The target is an IS3 family transposase from Treponema, possibly a single domain of it: MLNREFVATTFLSKLVTDISYFKVKDGWLYLSPILDLYNREIVAYACSRHVDAKLAVDTVTHRAEKYSLEGVLLHSDQGGTYTSHAYREKLTELGMIQSMSRRGNCWDNACIENFFGTIKCESGYYDTLENGLLTYKQMEELIGKYIEFFNNERIQKKLGWKSPVDFRTQVA

The starting binder was a nanobody: EVQLVESGGGQVETGGSLRLSCQASGSISGIRSMAWFRQRPGKEREFVATIDSSGGFTTYGSSVKGRFTISRDNAKSTVYLQMNSLKPEDTAVYYCYASRNGVPSWGQGTQVTVSS

Here is the predicted structure of the unmutated complex.
């Protein structure tokens, strides 16, 4: 049952979000992406030194600046960020539908957790742990370049060996 | 229309190395990622490696990671696959792939044979 909730047949209908962290010279960078379940595209992201409601609100706000999100489902875990009053109020203001997984149930977030694993493996992040940490700004720049690559050029078997953007823009 | 021509295939002993090349020609404006796939005897075509338009990001299939290296020379519209530590299970027809504006193109393939 839960797996069927994460099948999307149109772009910008069902989104997922979560937060991951990257070790940097003076602490941590927290990455908050929003992933579209239709084509696995990262449709918005934000980075911060802090995990808080502002990070999650900023991420949604970045996407809403360009497109109406009325009626769009946004799924997350039950973390304190996503249960905050500020986050819920923002989603209500945008006309979005909030969905949350049960505590400890990772099946609901598999796509976005796969993205976190992929970016860490492919961006060179693990090399920085052995060979010298990046500054926060350098890591932010690396993440931005990787997401651009992921969306526009990284071919995926699930998408018929197309990139996320190519998958949704293809002509039949 | 994009034409992709592979070269560099051949026969090599286990543990040996080969370098494949794929040159793109024709309507090459708008090519972004390029990739290698292979088809082993009796198997479906499988992903080997991809490289982005700038050469900054690469992805490898699990069976070749650490042994194969993909690279490209954009001035020559050419992508390469350096294959080291070859094993008999690497025996396959290797296909070049490019996506131009979301439309895939495939090469004709080059045979690689790794003898025991």
């Amino acid at each position: 049952m839960l797996n069927r909730e994460f099948v999307a047949t149109t772009f910008l209908s069902k989104l997922v979000t979560d937060i991951s962290y990257f070790k940097v010279k003076d602490g941590w960078l927290y990455l908050s992406p929003i992933l579209d379940l239709y084509n696995r595209e990262i449709v918005a992201y934000a980075c911060s030194r802090h995990v808080d409601a502002k990070l999650a609100v900023d991420t949604v706000t970045h996407r809403a600046e360009k497109y109406s999100l009325e009626g769009v489902l946004l799924h997350s875990d039950q973390g304190g960020t996503y249960t905050s009053h500020a986050y819920r109020e923002k989603l209500t203001e945008l006309g979005m539908i909030q969905s949350m997984s049960r505590r400890g149930n990772c099946w609901d977030n598999a796509c976005i957790e796969n993205f976190f694993g992929t970016i860490k493996c492919e961006s060179g992040y693990y090399d920085t742990l052995e060979n010298g940490l990046l500054t926060y700004k350098q890591m932010e720049e690396l993440i931005g370049k990787y997401i651009e690559f992921f969306n526009n050029e990284r071919i995926q078997k699930k998408l018929g060996w197309k990139s996320p953007v190519d998958f949704r823009t293809q002509v039949a | 229309e994009v034409q992709l021509v592979e070269s560099g295939g051949g026969q090599v002993e286990t543990g040996g190395s080969l370098r494949l090349s794929c040159q793109a020609s024709g309507s090459i404006s708008g090519i972004r990622s390029m990739a290698w796939f292979r088809q082993r005897p009796g198997k479906e075509r499988e992903f080997v490696a991809t490289i982005d338009s700038s050469g900054g990001f690469t992805t490898y299939g699990s069976s070749v990671k650490g042994r194969f290296t993909i690279s490209r020379d954009n001035a020559k519209s050419t992508v390469y696959l350096q294959m080291n530590s070859l094993k008999p299970e690497d025996t396959a027809v290797y296909y070049c792939y490019a996506s131009r504006n979301g439309v895939p193109s495939w090469g004709q393939g080059t045979q690689v044979t790794v003898s025991s």

The site comprised helical target residues, including E122, K145, Y146, F149, E153 and D166, and loop residues, including R154, I155, W161 and K162. The binder's CDR1 and CDR2 gathered around E153, framework residues F37 and F47 lay against W161, and CDR3 reached I155, W161 and D166. Numbering is sequential along each chain, and every residue named above 120 is the target's.

All structures and effects described here were computed, not measured. Each mutant was compared with its parent, the best design up to that point.

## Mutant 1: P104T

P104T was predicted to preserve affinity for the target. This CDR3 proline only grazed target K162, as did threonine, so the ring seemed to offer nothing special. The parent was kept.

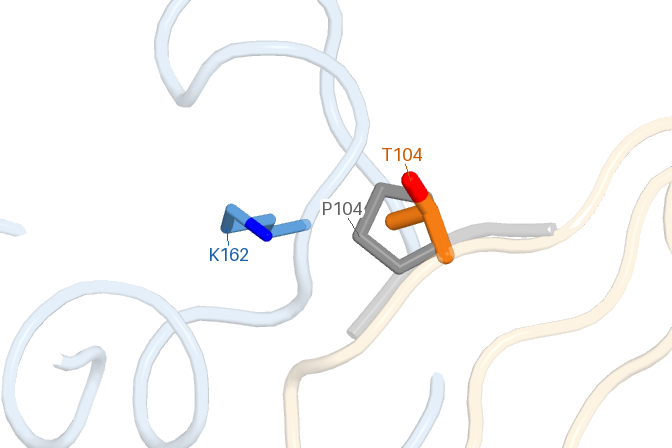
P104T near K162, with the old side chain gray, the new one orange and target residues blue. These views use one predicted model apiece and draw its polar contacts as dashes; the text follows the consensus of the predictions, so the two can differ.

## Mutant 2: R100L

With R100L, predicted affinity was neither gained nor lost. Neither side chain held a steady target contact from this CDR3 position, which probably explains why losing the charge mattered little. The mutation was not retained.

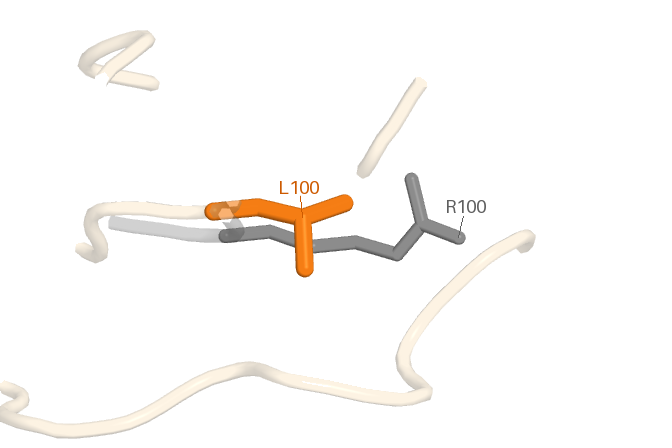
R100L, with no target residue close enough to draw.

## Mutant 3: T50Y

T50Y gave a severely compromised predicted affinity. The CDR2 threonine had just brushed target I155, and with tyrosine the complex could not be modelled with confidence. There may be too little room here for an aromatic ring. The parent stood.

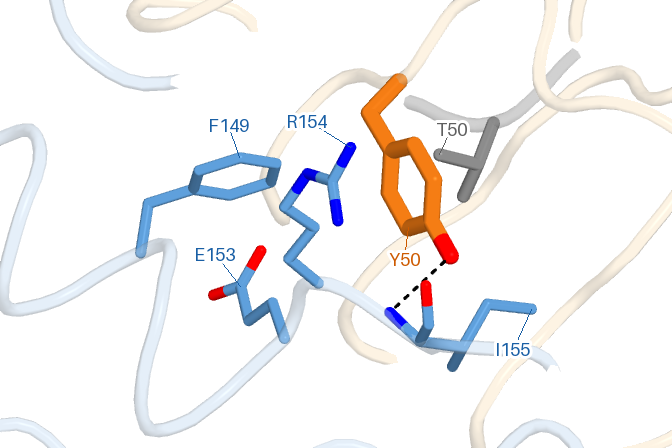
T50Y beside target F149, E153, R154 and I155.

## Mutant 4: S99L

S99L was predicted to enhance affinity. In CDR3, serine had hydrogen-bonded to target D166, whereas leucine packed against both D166 and K162. Charged residues also have nonpolar carbons, notably lysine's long stem, and covering them plausibly outweighed the lost bond. This mutant became the parent.

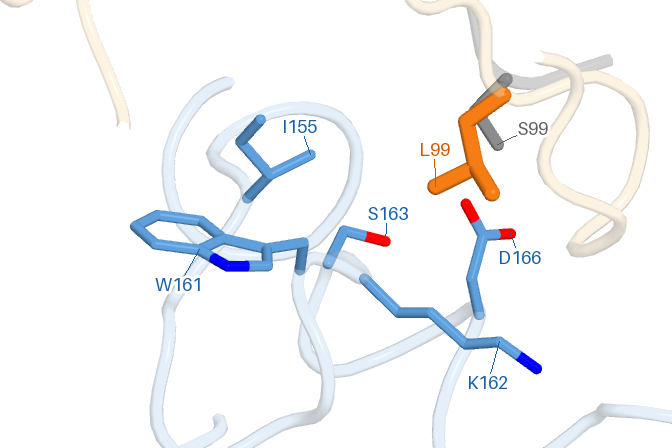
S99L among target W161, K162 and D166.

## Mutant 5: L99Y

As a result of L99Y, predicted affinity was lost. Tyrosine still lay against K162 and D166, but the binder gave up R32's salt bridge to D166, G102's backbone hydrogen bond to K162 and D52's packing on E153. The larger ring may have displaced its neighbors, and new contacts from S33 and F57 evidently did not compensate. Leucine stayed.

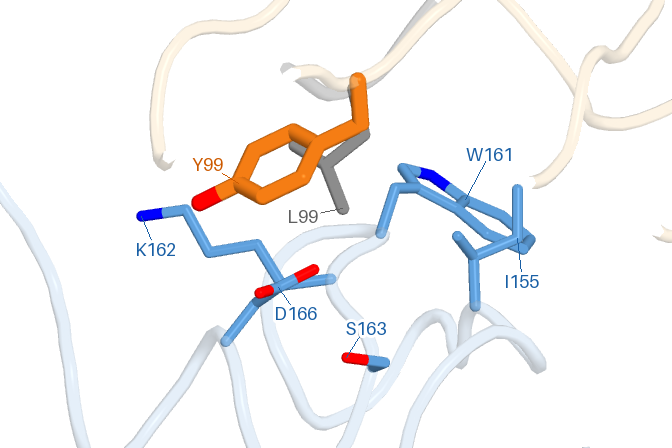
L99Y among target W161, K162 and D166.

## Mutant 6: S53T

Introduced into CDR2, S53T left predicted affinity conserved. Threonine also carries a hydroxyl, and it kept both of serine's hydrogen bonds to target E153, one through the backbone and one through the side chain. Packing shifted away from E153 toward I155, S123 and L142, with no apparent net benefit. The parent was unchanged.

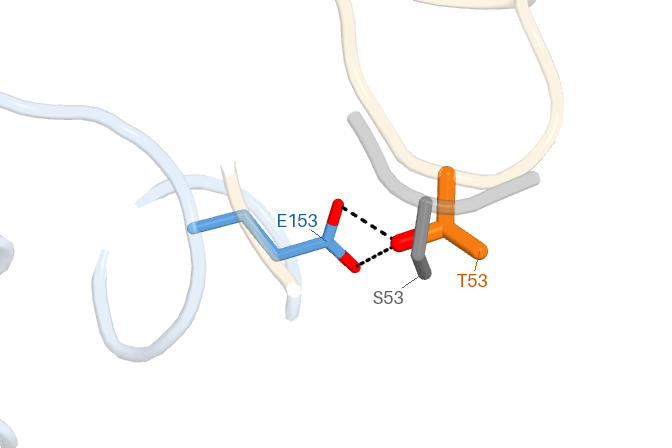
S53T beside target E153.

## Mutant 7: F57K

F57K was predicted to reduce affinity sharply. This CDR2 phenylalanine had rested on K145, Y146 and F149 of a target helix, and the mutant had no reliable placement. Lysine probably suits that largely aromatic surface poorly, being flexible and bringing a positive charge near K145. F57 was kept.

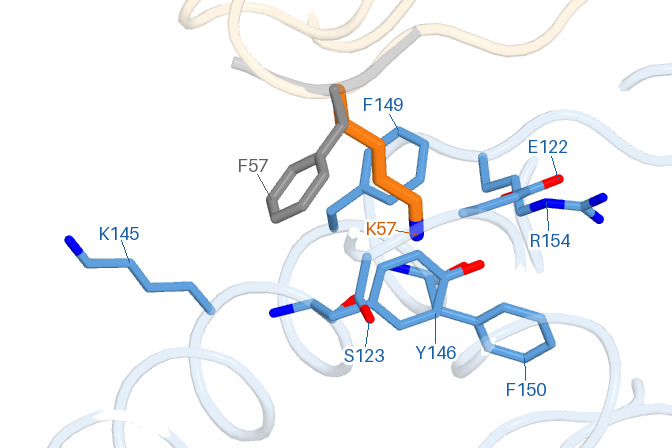
F57K laid onto the parent's pose, near target K145, Y146 and F149.

## Mutant 8: D52E/F57V/L99I

With D52E/F57V/L99I, much predicted affinity was lost, and no dependable pose emerged. D52E kept a negative charge where the parent's already sat near target E153, F57V removed the ring from the helix, and L99I changed the branching of the side chain that had covered K162 and D166. Their effects could not be separated, and none was retained.

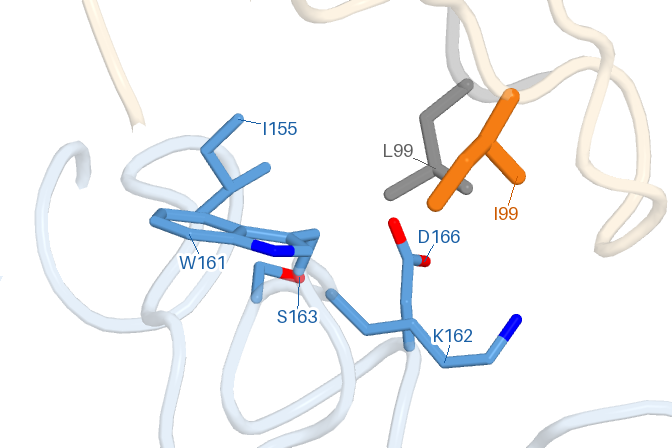
The L99I mutation among target W161, K162 and D166.

## Mutant 9: F57M

F57M gave a badly compromised predicted affinity, and the binder could not be placed with confidence. Methionine is nonpolar and fairly large, so hydrophobicity alone seemed insufficient. Target K145, Y146 and F149 may need a flat, rigid ring against them. The parent stood.

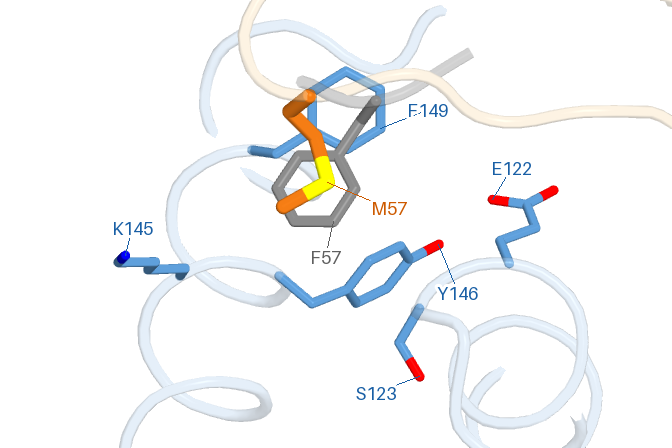
F57M near target K145, Y146 and F149.

## Mutant 10: S33N

S33N was predicted to reduce affinity greatly. Like the CDR1 serine, asparagine packed on target E153 and hydrogen-bonded to its backbone. However, R32 switched its salt bridge from D166 to E153, and D52 stopped packing on E153. The larger amide may have disturbed a close fit, though these shifts hardly explain so large a drop. Serine stayed.

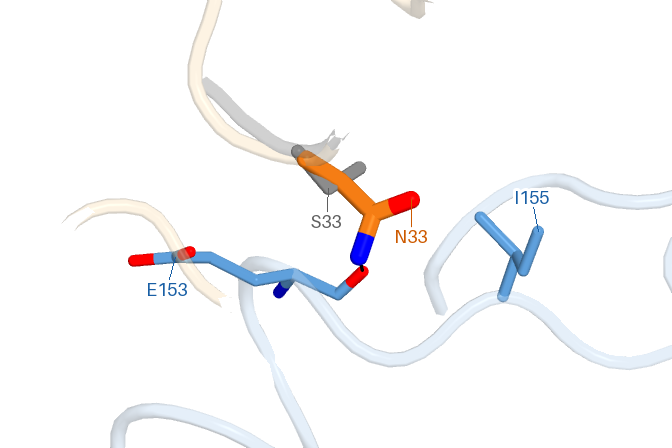
S33N beside target E153 and I155.

## Mutant 11: L99H

L99H led to a loss of predicted affinity. Histidine packed on K162 and hydrogen-bonded to D166, yet the G102 bond to K162 and the D52 contact with E153 disappeared, just as with tyrosine. Rings here seemed to unsettle the surrounding contacts, and leucine was kept.

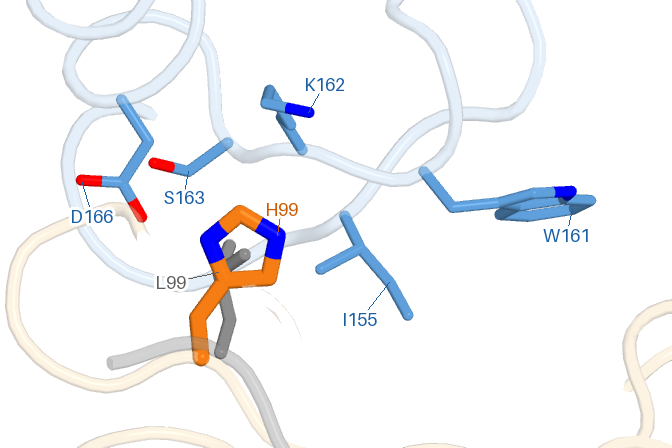
L99H among target W161, K162 and D166.

## Mutant 12: T50A

T50A gave an improved predicted affinity. Alanine packed on target I155, as the parent's threonine did, and the only change elsewhere was that S33 no longer packed on E153. The contacts do not explain the gain, although a methyl group is a reasonable partner for isoleucine. This mutant became the parent.

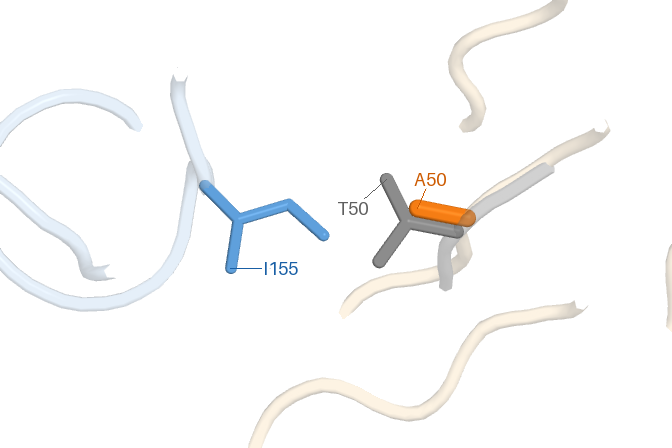
T50A beside target I155.

## Mutant 13: G30S/S53R/T58A

G30S/S53R/T58A was predicted to reduce affinity. Position 30 in CDR1 had no stable target contact before or after, while A58 in CDR2 newly grazed E122 and F57 gained packing on L142. Arginine at 53 kept the backbone hydrogen bond to E153 but lost the side-chain one. That loss was a plausible cause, though it was not isolated. All three mutations were dropped.

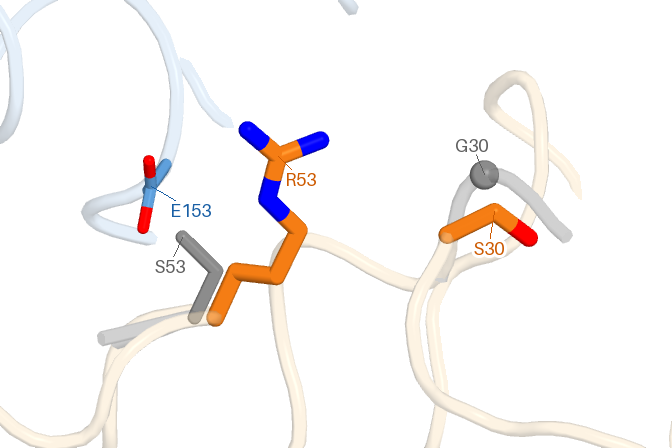
The S53R and G30S mutations, with target E153.

## Mutant 14: S33P/F57N/L99Y

With S33P/F57N/L99Y, predicted affinity fell steeply, and the binding pose was uncertain. Proline removed the hydrogen-bond donors of S33, which had bonded to the E153 backbone. Asparagine replaced the ring lying on S123, K145, Y146 and F149, and tyrosine at 99 had already fared poorly alone. Any of them could have contributed, and the parent stood.

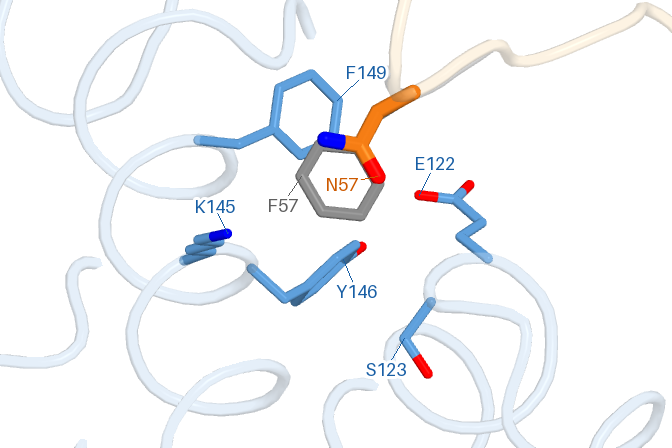
F57N laid onto the parent's pose, near target K145, Y146 and F149.

## Mutant 15: S33R

S33R gave a heavily compromised predicted affinity. Serine had bonded to the backbone of target E153, and arginine yielded no trustworthy pose despite that nearby acid. Together with S33N, this suggested a space suited to a small side chain. Serine stayed.

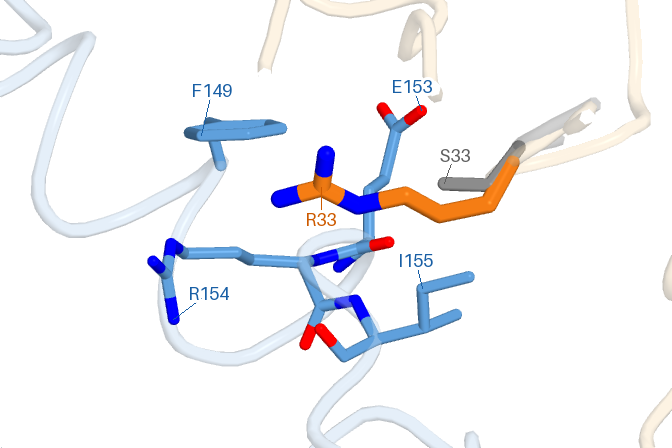
S33R laid onto the parent's pose, near target F149, E153, R154 and I155.

## Mutant 16: S53K

S53K was predicted to reduce affinity markedly. Lysine kept only the backbone hydrogen bond to E153 and formed no salt bridge with it. A50 also lost its packing on I155, while F57 picked up L142. An opposite charge was apparently no substitute for a well-placed hydroxyl, and the parent was kept.

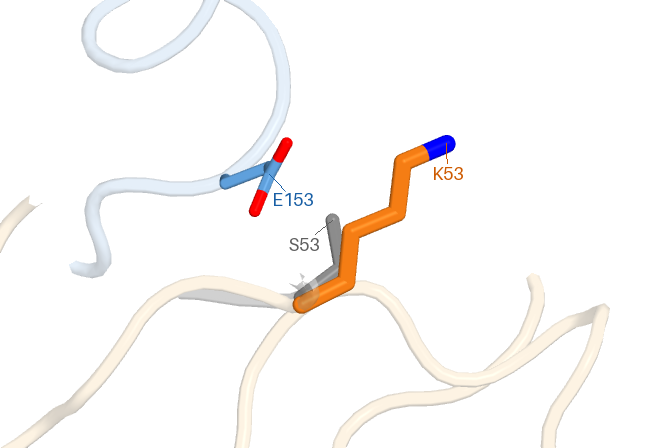
S53K beside target E153.

## Mutant 17: S53N

As a result of S53N, much predicted affinity was lost. F57 again reached L142, but asparagine, although compact and polar, also missed the side-chain hydrogen bond to E153. Only serine and threonine had made that bond, which pointed to a need for a short hydroxyl side chain. Serine stayed.

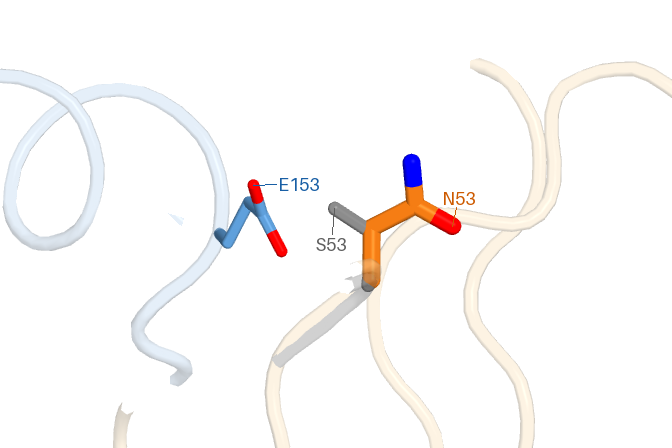
S53N beside target E153.

## Mutant 18: A50T/D52S/T58A

A50T/D52S/T58A gave an improved predicted affinity. The restored T50 still packed on I155, and A58 brushed E122. S52 kept aspartate's contact with F149 but no longer pressed a negative charge against E153. Elsewhere, T59 gained a hydrogen bond to R154 and F57 reached L142, while R32 stopped packing on E153. Relief of charge repulsion is an attractive explanation, but D52S was never tried alone. All three mutations were carried forward.

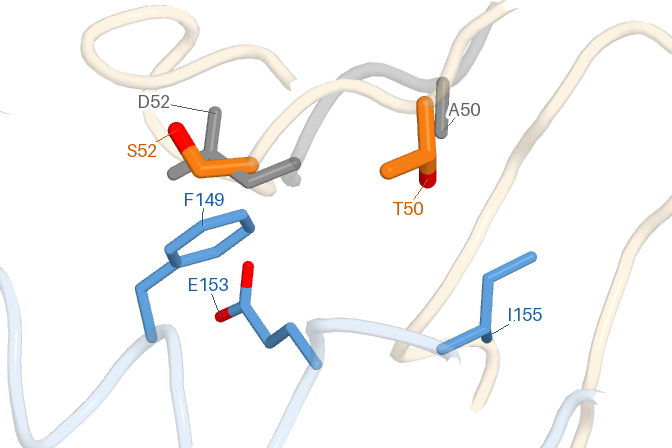
The D52S and A50T mutations near target F149, E153 and I155.

## The final design

Mutant 18 was the best design overall, with a confidently modelled interface and a predicted affinity far above that of the start. Because position 50 had reverted, its net changes were D52S/T58A/S99L.

Final sequence: EVQLVESGGGQVETGGSLRLSCQASGSISGIRSMAWFRQRPGKEREFVATISSSGGFATYGSSVKGRFTISRDNAKSTVYLQMNSLKPEDTAVYYCYALRNGVPSWGQGTQVTVSS

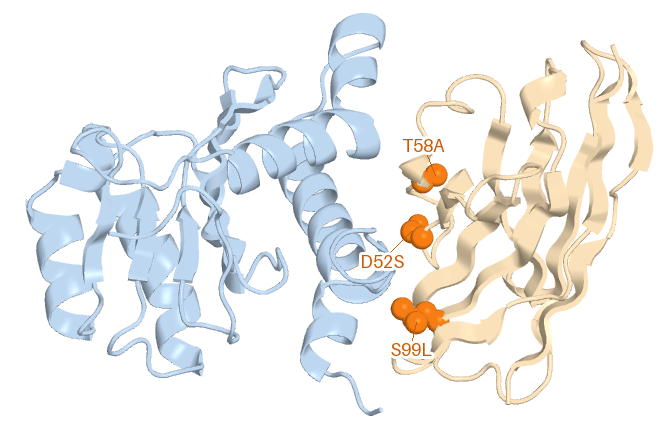
The final complex, with the target pale blue, the binder pale orange and side chains that differ from the start as orange spheres.

## What the target wants

The predictions favor phenylalanine at binder position 57, against the target's K145, Y146 and F149, and leucine at 99, over K162 and D166. Around E153 they favor small hydroxyl side chains: serine at 33, serine or threonine at 53 and, less certainly, serine in place of aspartate at 52. Facing I155, position 50 accepted alanine or threonine.

Binder residues F37, F47 and Y97 covered I155 and W161, while R32, T59 and G102 supplied hydrogen bonds, but none was mutated, so their preferences remain untested. Positions 100 and 104 each tolerated the one change tried.

The predictions argue against losing the ring at 57, placing tyrosine at 50 or either tyrosine or histidine at 99, and putting asparagine or long basic side chains at 33 or 53, even with the acidic E153 so close.